# A nanobody against MazF3

The target is the mRNA interferase MazF3 from Actinomycetes.

Target sequence: MRPIHAAHLDKTRLVLILTREIVRPHLNRVTVAPISSTIRGLSTEVPVGTANGLDHDSVISCDNIVTMPVAALGRHLGYLLPAQEEDLSAAIRAAFDLD

Starting nanobody, numbered sequentially along the chain: QVKLEESGGGLVQAGGSLRLSCAASGSTSRIRDVGWFRQAPGKEREFVADITWSTGSTYYADSVKGRFTIYRDNYKNTVYLQMNSLKPEDTAVYYCNADLKYSDDDYWGQGTQVTVSS

Predicted starting complex, target first:
Amino acid sequence: MRPIHAAHLDKTRLVLILTREIVRPHLNRVTVAPISSTIRGLSTEVPVGTANGLDHDSVISCDNIVTMPVAALGRHLGYLLPAQEEDLSAAIRAAFDLD
Amino acid sequence: QVKLEESGGGLVQAGGSLRLSCAASGSTSRIRDVGWFRQAPGKEREFVADITWSTGSTYYADSVKGRFTIYRDNYKNTVYLQMNSLKPEDTAVYYCNADLKYSDDDYWGQGTQVTVSS
């Protein structure tokens, strides 16, 4: 399952790890999708919440995917659930105009 | 609204110790995490350590693990950073940050200077 972590960027925020877990230990940078409590209802958003280890309803924002230093990752908070993987794939395809 | 006030910075020789304090006031029941960041001249701000307000669970950057200890006073709204075995590389302005429950909002202190001389 894809982990959700705190991330210490311009401020503390939550992120979903997108970088494949098998290669992540060999990298000093990681690609993530930020999680926001501002829910806009876009096709590029994936709903997440308490089932994922969060304290409120939020969205993974695939329009704001960023690569960051591994050193800026904070504590582990939870996971994207297997049932949400198809929604993530669809949101990424929408964000990057991939059919 | 949360206000954060740092103190405890100063000049110390390498190998020495300092304890930073971050006093929180205002809507402190909304705090999820309190932590420390630092910024050296010409460098990006970097994470140092944080503590979860409700559980006391701690997390440390690799560069400070084993040397720094973050903890809180349960009777005050204050978080401490005990910094031991200080190195010149630890020289920076240290900022306290509070992350809020149920929101993307955070709050920053004004910073306190730590200078470690060789």
């Amino acid at each position: 399952m894809r982990p959700i972590h705190a991330a210490h960027l311009d401020k503390t925020r939550l992120v979903l790890i997108l970088t494949r877990e098998i290669v992540r230990p060999h990298l000093n940078r990681v690609t993530v999708a930020p999680i926001s409590s501002t829910i806009r209802g876009l096709s590029t958003e994936v709903p997440v919440g308490t089932a994922n280890g969060l304290d409120h309803d939020s969205v993974i924002s695939c329009d704001n995917i960023v690569t960051m230093p591994v050193a800026a990752l904070g504590r582990h908070l939870g996971y994207l659930l297997p049932a949400q993987e198809e929604d993530l794939s669809a949101a990424i395809r929408a964000a990057f105009d991939l059919d | 609204q949360v206000k954060l006030e740092e103190s405890g910075g100063g000049l110390v020789q390498a190998g020495g110790s300092l304890r930073l304090s971050c006093a929180a006031s205002g809507s402190t029941s909304r705090i999820r995490d309190v932590g420390w960041f630092r910024q050296a001249p010409g460098k990006e701000r970097e994470f140092v350590a944080d503590i979860t307000w409700s559980t006391g669970s701690t997390y440390y950057a690799d560069s400070v693990k084993g040397r720094f200890t973050i903890y809180r006073d349960n009777y005050k709204n204050t978080v401490y950073l005990q910094m031991n075995s200080l190195k010149p590389e630890d020289t920076a302005v240290y900022y306290c940050n509070a992350d809020l429950k149920y929101s993307d909002d955070d709050y920053w202190g004004q910073g306190t200077q730590v200078t470690v001389s060789s």

Every structure and outcome here is a model's prediction, untested by experiment.

## The CDR2 and CDR3 loops

Q: In round 1, do the binder substitutions D to M at position 99 and K to R at position 101 strengthen, weaken or preserve predicted binding?

A: They strengthen it greatly, and this design becomes the incumbent. The start has no reliable pose; now CDR3's M99 rests against target T12, and R101 grazes target D55. An uncharged side chain may suit T12 better than a carboxylate, but neither substitution is tried alone.

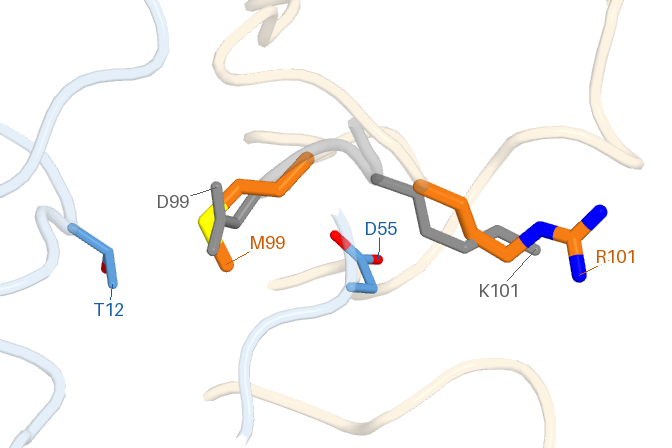
D to M at position 99 and K to R at position 101 near target T12 and D55, with old side chains gray, new ones orange and target residues blue. These views use one predicted model apiece and draw its polar contacts as dashes; the description keeps to bonds found in a majority of the models.

Q: True or false: round 2, S to D at position 57 and D to S at position 104, costs predicted binding.

A: True, and heavily, so the incumbent stays. In it, CDR2's S57 hydrogen-bonds to target R75, while CDR3's D104 lies against target S36 and S37, hydrogen-bonding to the latter's side chain and backbone. The variant has no dependable pose, perhaps because serine cannot match aspartate's reach and charge.

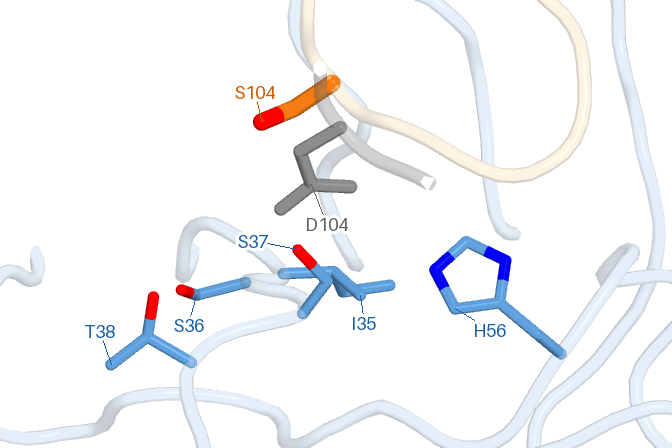
D to S at position 104, with target I35, S36, S37, T38 and H56.

Q: How does predicted affinity change in round 3, with D to W at position 50, T to Q at position 58 and M to N at position 99?

A: It falls sharply, and the variant is dropped. CDR2's D50 salt-bridges target R75, binder T58 brushes the same arginine, and M99 touches target T12. Removing both the charge pair and a hydrophobic contact could explain why no convincing pose remains.

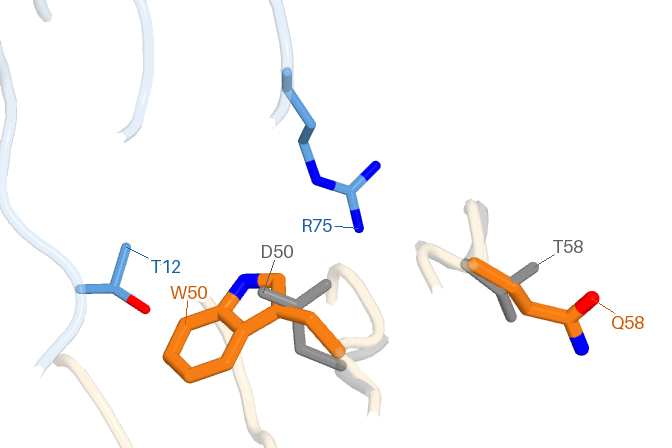
D to W at position 50 and T to Q at position 58, overlaid on the earlier pose, with target T12 and R75.

Q: What is your estimate for round 4, T to S at position 58 and D to W at position 104?

A: Binding weakens greatly, by this estimate, and the incumbent stands. The model cannot place the variant reliably. Binder T58 hardly meets target R75, so the likelier cause is replacing D104's hydrogen bonds to target S37 with a bulky ring.

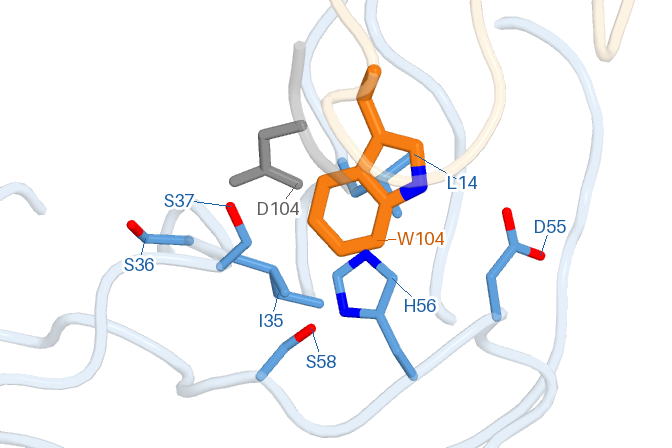
D to W at position 104, with target L14, I35, S36, S37, D55, H56 and S58.

Q: True or false: round 5, S to M at position 57 and Y to S at position 102, lowers predicted binding.

A: True; much is lost, and neither substitution is kept. Methionine lacks the hydroxyl that binder S57 offers target R75. CDR3's Y102 rests on target D55 and bonds to it through the backbone; serine retains that backbone but covers far less surface. Either change could leave the pose unresolved.

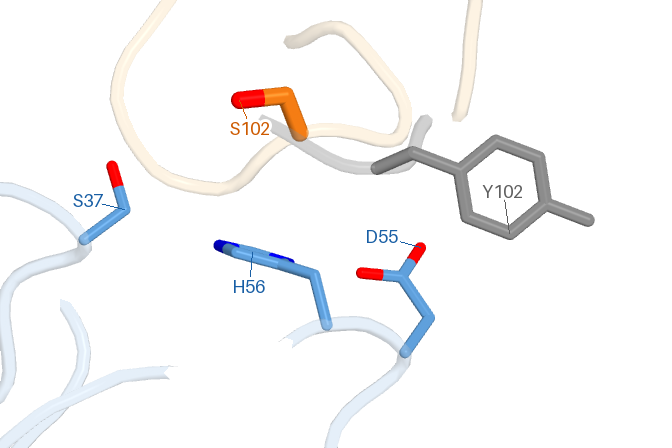
Y to S at position 102, overlaid on the earlier pose, with target S37, D55 and H56.

## Facing target H8, G74 and R75

Q: Describe the change in predicted affinity from round 6, Y to A at position 59 and R to Y at position 101.

A: It drops steeply, leaving the incumbent in place. CDR2's Y59 spreads across target H8, G74 and R75 and hydrogen-bonds to the backbone of L73, whereas binder R101 only skims target D55. Losing the ring at position 59 plausibly explains the lack of a trustworthy pose.

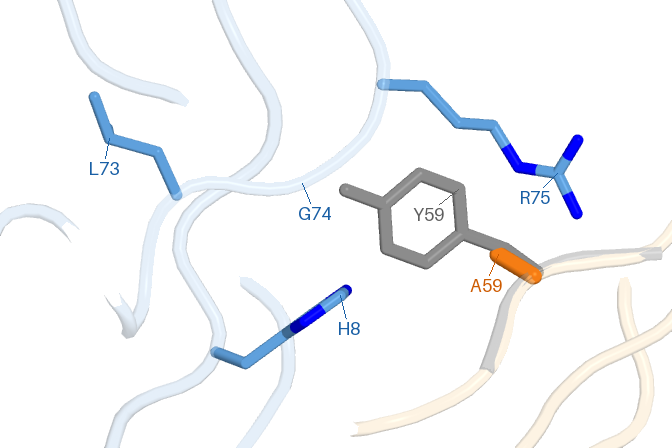
Y to A at position 59, overlaid on the earlier pose, with target H8, L73, G74 and R75.

Q: Does round 7, D to L at position 50, S to P at position 57 and Y to D at position 59, strengthen, weaken or preserve predicted binding?

A: It weakens it greatly, and the variant is discarded. Binder L50 meets target H8 and T12 but gives up the R75 salt bridge, and P57 loses serine's hydrogen bonds to R75. Binder D59 bonds to target H8 and the R75 backbone instead of L73, while Y102 loses its backbone bond to target D55. The new contacts apparently cannot replace the old.

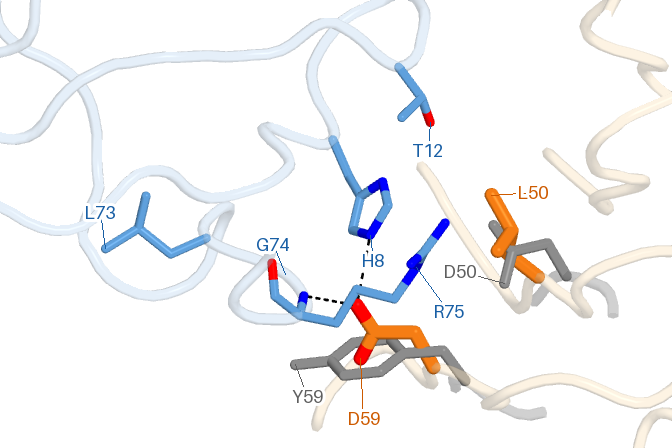
Y to D at position 59 and D to L at position 50, with target H8, T12, L73, G74 and R75.

Q: True or false: round 8, R to K at position 32, Y to D at position 59 and S to D at position 103, sacrifices predicted binding.

A: True, a clear loss, so the incumbent remains. CDR1's K32 preserves the salt bridge to target D55, and position 103 shifts its faint contact from target H56 to S37. Binder D59 and D33 gain salt bridges to target R75, but the hydrogen bonds from S57 to R75, position 59 to L73, and Y102 to D55 disappear. Extra charge pairs do not guarantee improvement.

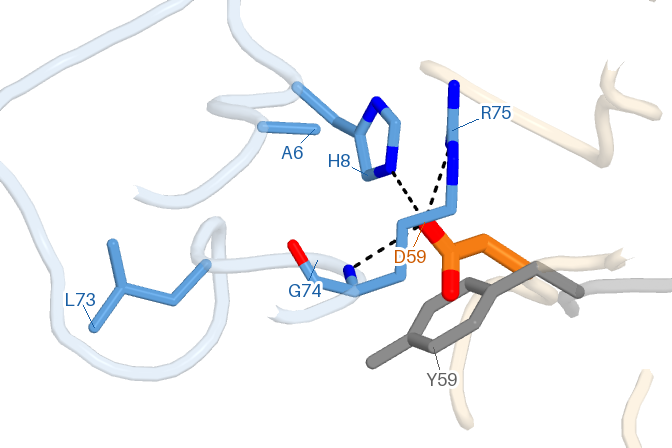
Y to D at position 59, with target A6, H8, L73, G74 and R75.

## From target R75 to K11 and S37

Q: What happens to predicted affinity in round 9, T to W at position 52 and D to W at position 106?

A: It falls, and both substitutions are left behind. In CDR2, W52 covers target R75 and L77, where threonine just reaches R75. In CDR3, W106 lies against target K11 but forfeits aspartate's salt bridge. Binder R45 also loses its bond to target D10, Y59 its bond to L73, and W108 its contact with K11. Added bulk seems a poor trade for these.

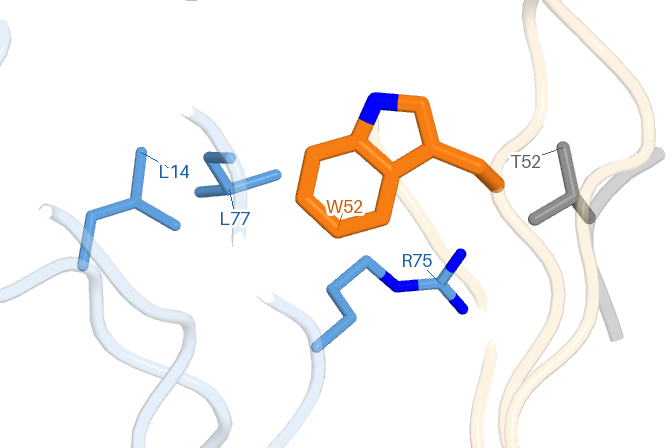
T to W at position 52, with target L14, R75 and L77.

Q: What is your estimate for round 10, Y to F at position 59 and D to N at position 104?

A: Binding weakens greatly, by this estimate, and the incumbent holds. Phenylalanine removes the hydroxyl available to target L73; asparagine removes the charge beside target S36 and S37. Both changes are modest, yet no reliable pose survives, and their effects cannot be separated.

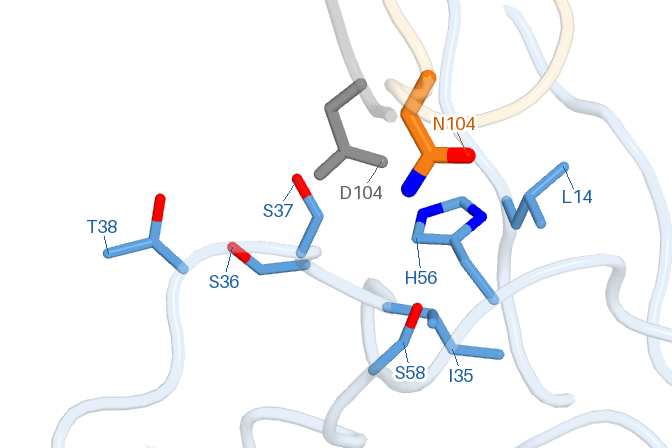
D to N at position 104, with target L14, I35, S36, S37, T38, H56 and S58.

Q: True or false: round 11, R to Y at position 32, T to R at position 58 and D to I at position 106, costs predicted binding.

A: True, by a wide margin, and nothing carries forward. The variant has no settled pose. It removes the charges that pair binder R32 with target D55 and binder D106 with target K11, and adds a possibly repulsive one near target R75.

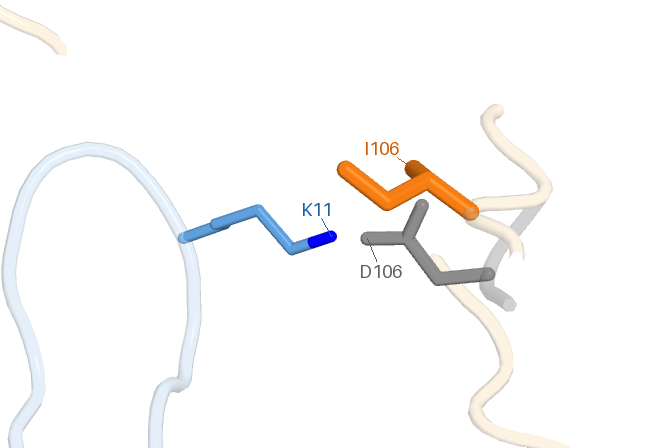
D to I at position 106, overlaid on the earlier pose, with target K11.

Q: Describe the change in predicted affinity from round 12, D to I at position 33, T to D at position 55 and Y to W at position 59.

A: It rises, making this the incumbent. Binder W59 covers target H8, G74 and R75 without tyrosine's bond to L73, suggesting that the ring matters more than the hydroxyl. CDR1's I33 newly brushes R75, and binder position 55 still makes no lasting contact. Binder T52 gains a hydrogen bond to R75 as S57 loses one, and M99 reaches target L14. No substitution can take sole credit.

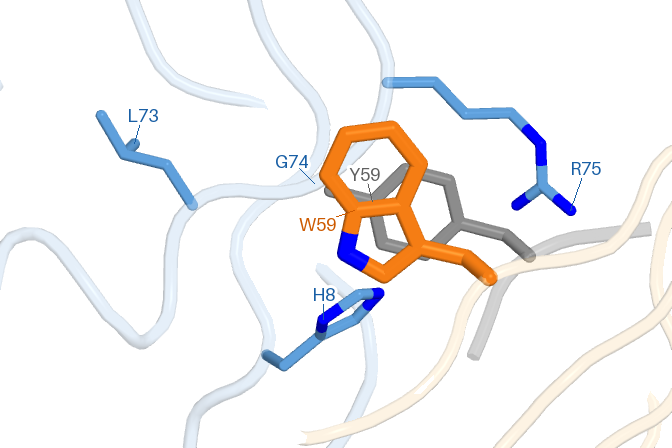
Y to W at position 59, with target H8, L73, G74 and R75.

Q: Does round 13, W to Y at position 59 and M to D at position 99, strengthen, weaken or preserve predicted binding?

A: It weakens it greatly, so W59 and M99 stay. The pose becomes uncertain. Since earlier designs dock with Y59 against target H8, G74 and R75, suspicion falls on putting a charge where M99 meets target T12 and L14.

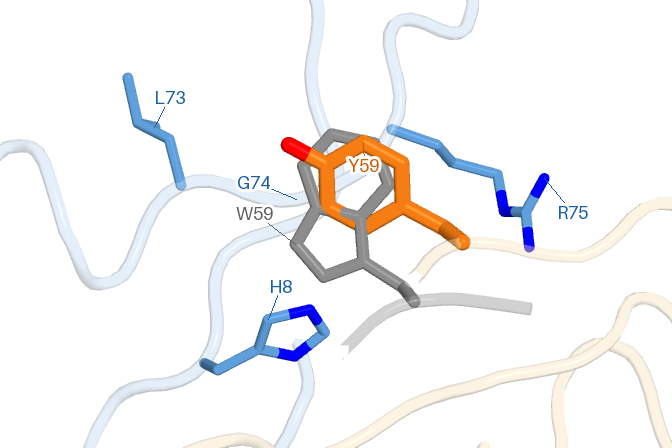
W to Y at position 59, with target H8, L73, G74 and R75.

Q: True or false: round 14, I to R at position 33 and D to W at position 106, reduces predicted binding.

A: True, severely, and the incumbent is unchanged. Binder W106 again rules out the salt bridge to target K11, while R33 brings positive charge toward target R75. W106 allows a pose in round 9, so repulsion may help explain why none emerges here.

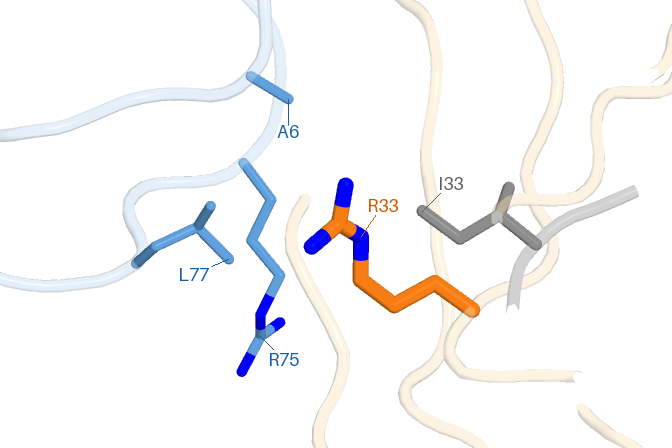
I to R at position 33, with target A6, R75 and L77.

## CDR3 along target S37, D55 and H56

Q: How does predicted affinity respond to round 15, R to N at position 101 and S to T at position 103?

A: It rises, and the variant becomes the incumbent. Where arginine only grazes target D55, N101 hydrogen-bonds to it and nestles against D55 and H56. Binder T103 fits more closely against target S37 and H56 than serine does. Binder D50 gains a bond to target H8, and S57 takes back an R75 bond from T52. Compact polar side chains seem to suit these loops, though the two substitutions are judged together.

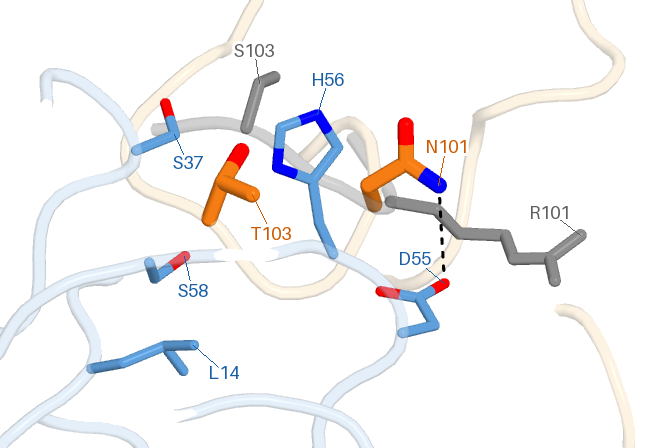
S to T at position 103 and R to N at position 101, with the old binder overlaid on the new pose beside target L14, S37, D55, H56 and S58.

Q: What is your estimate for round 16, T to V at position 52, Y to Q at position 102 and D to Y at position 104?

A: Binding weakens greatly, by this estimate, and the incumbent is retained. Binder V52 still touches target R75, but Q102 abandons target D55 and L77 for backbone bonds to S37 and H56. Binder Y104 contacts a broad patch and bonds to target S58, yet loses aspartate's bonds to K11, S36 and S37. Binder N101 also loses its bond to target D55, suggesting an unfavorable rearrangement of CDR3.

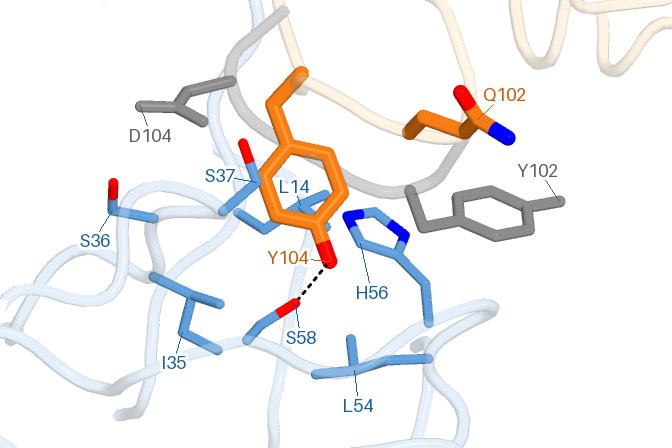
D to Y at position 104 and Y to Q at position 102, with target L14, I35, S36, S37, L54, H56 and S58.

## The whole interface

The best design overall combines rounds 1, 12 and 15. It has a confidently modelled interface and is predicted to bind far better than the start.

Final sequence: QVKLEESGGGLVQAGGSLRLSCAASGSTSRIRIVGWFRQAPGKEREFVADITWSDGSTWYADSVKGRFTIYRDNYKNTVYLQMNSLKPEDTAVYYCNAMLNYTDDDYWGQGTQVTVSS

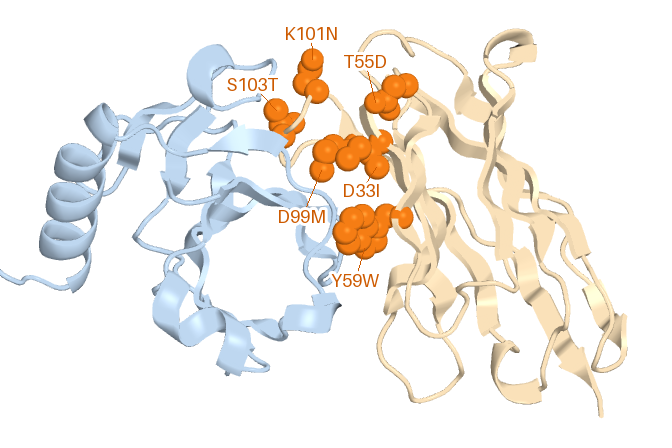
The final complex, with the target pale blue, the binder pale orange and side chains that differ from the start as orange spheres.

The predictions favor a broad aromatic at binder position 59 over target H8, G74 and R75, and a hydrophobic M99 against target T12 and L14. They favor salt bridges from binder R32, D50 and D106 to target D55, R75 and K11, respectively. Small polar T52 and S57 also meet target R75, while framework F37, R45, F47 and W108 support the contact with target H8, D10 and K11.

In CDR3, they favor compact N101 and T103 beside target H56, aromatic Y102 against target D55 and L77, and D104 hydrogen-bonding to target S36 and S37. Every variant replacing D104 fares far worse, though each carries other substitutions too. With that same caveat, the predictions argue against losing the ring at position 59, making position 99 polar, trading salt bridges for bulk, or adding positive charge near target R75.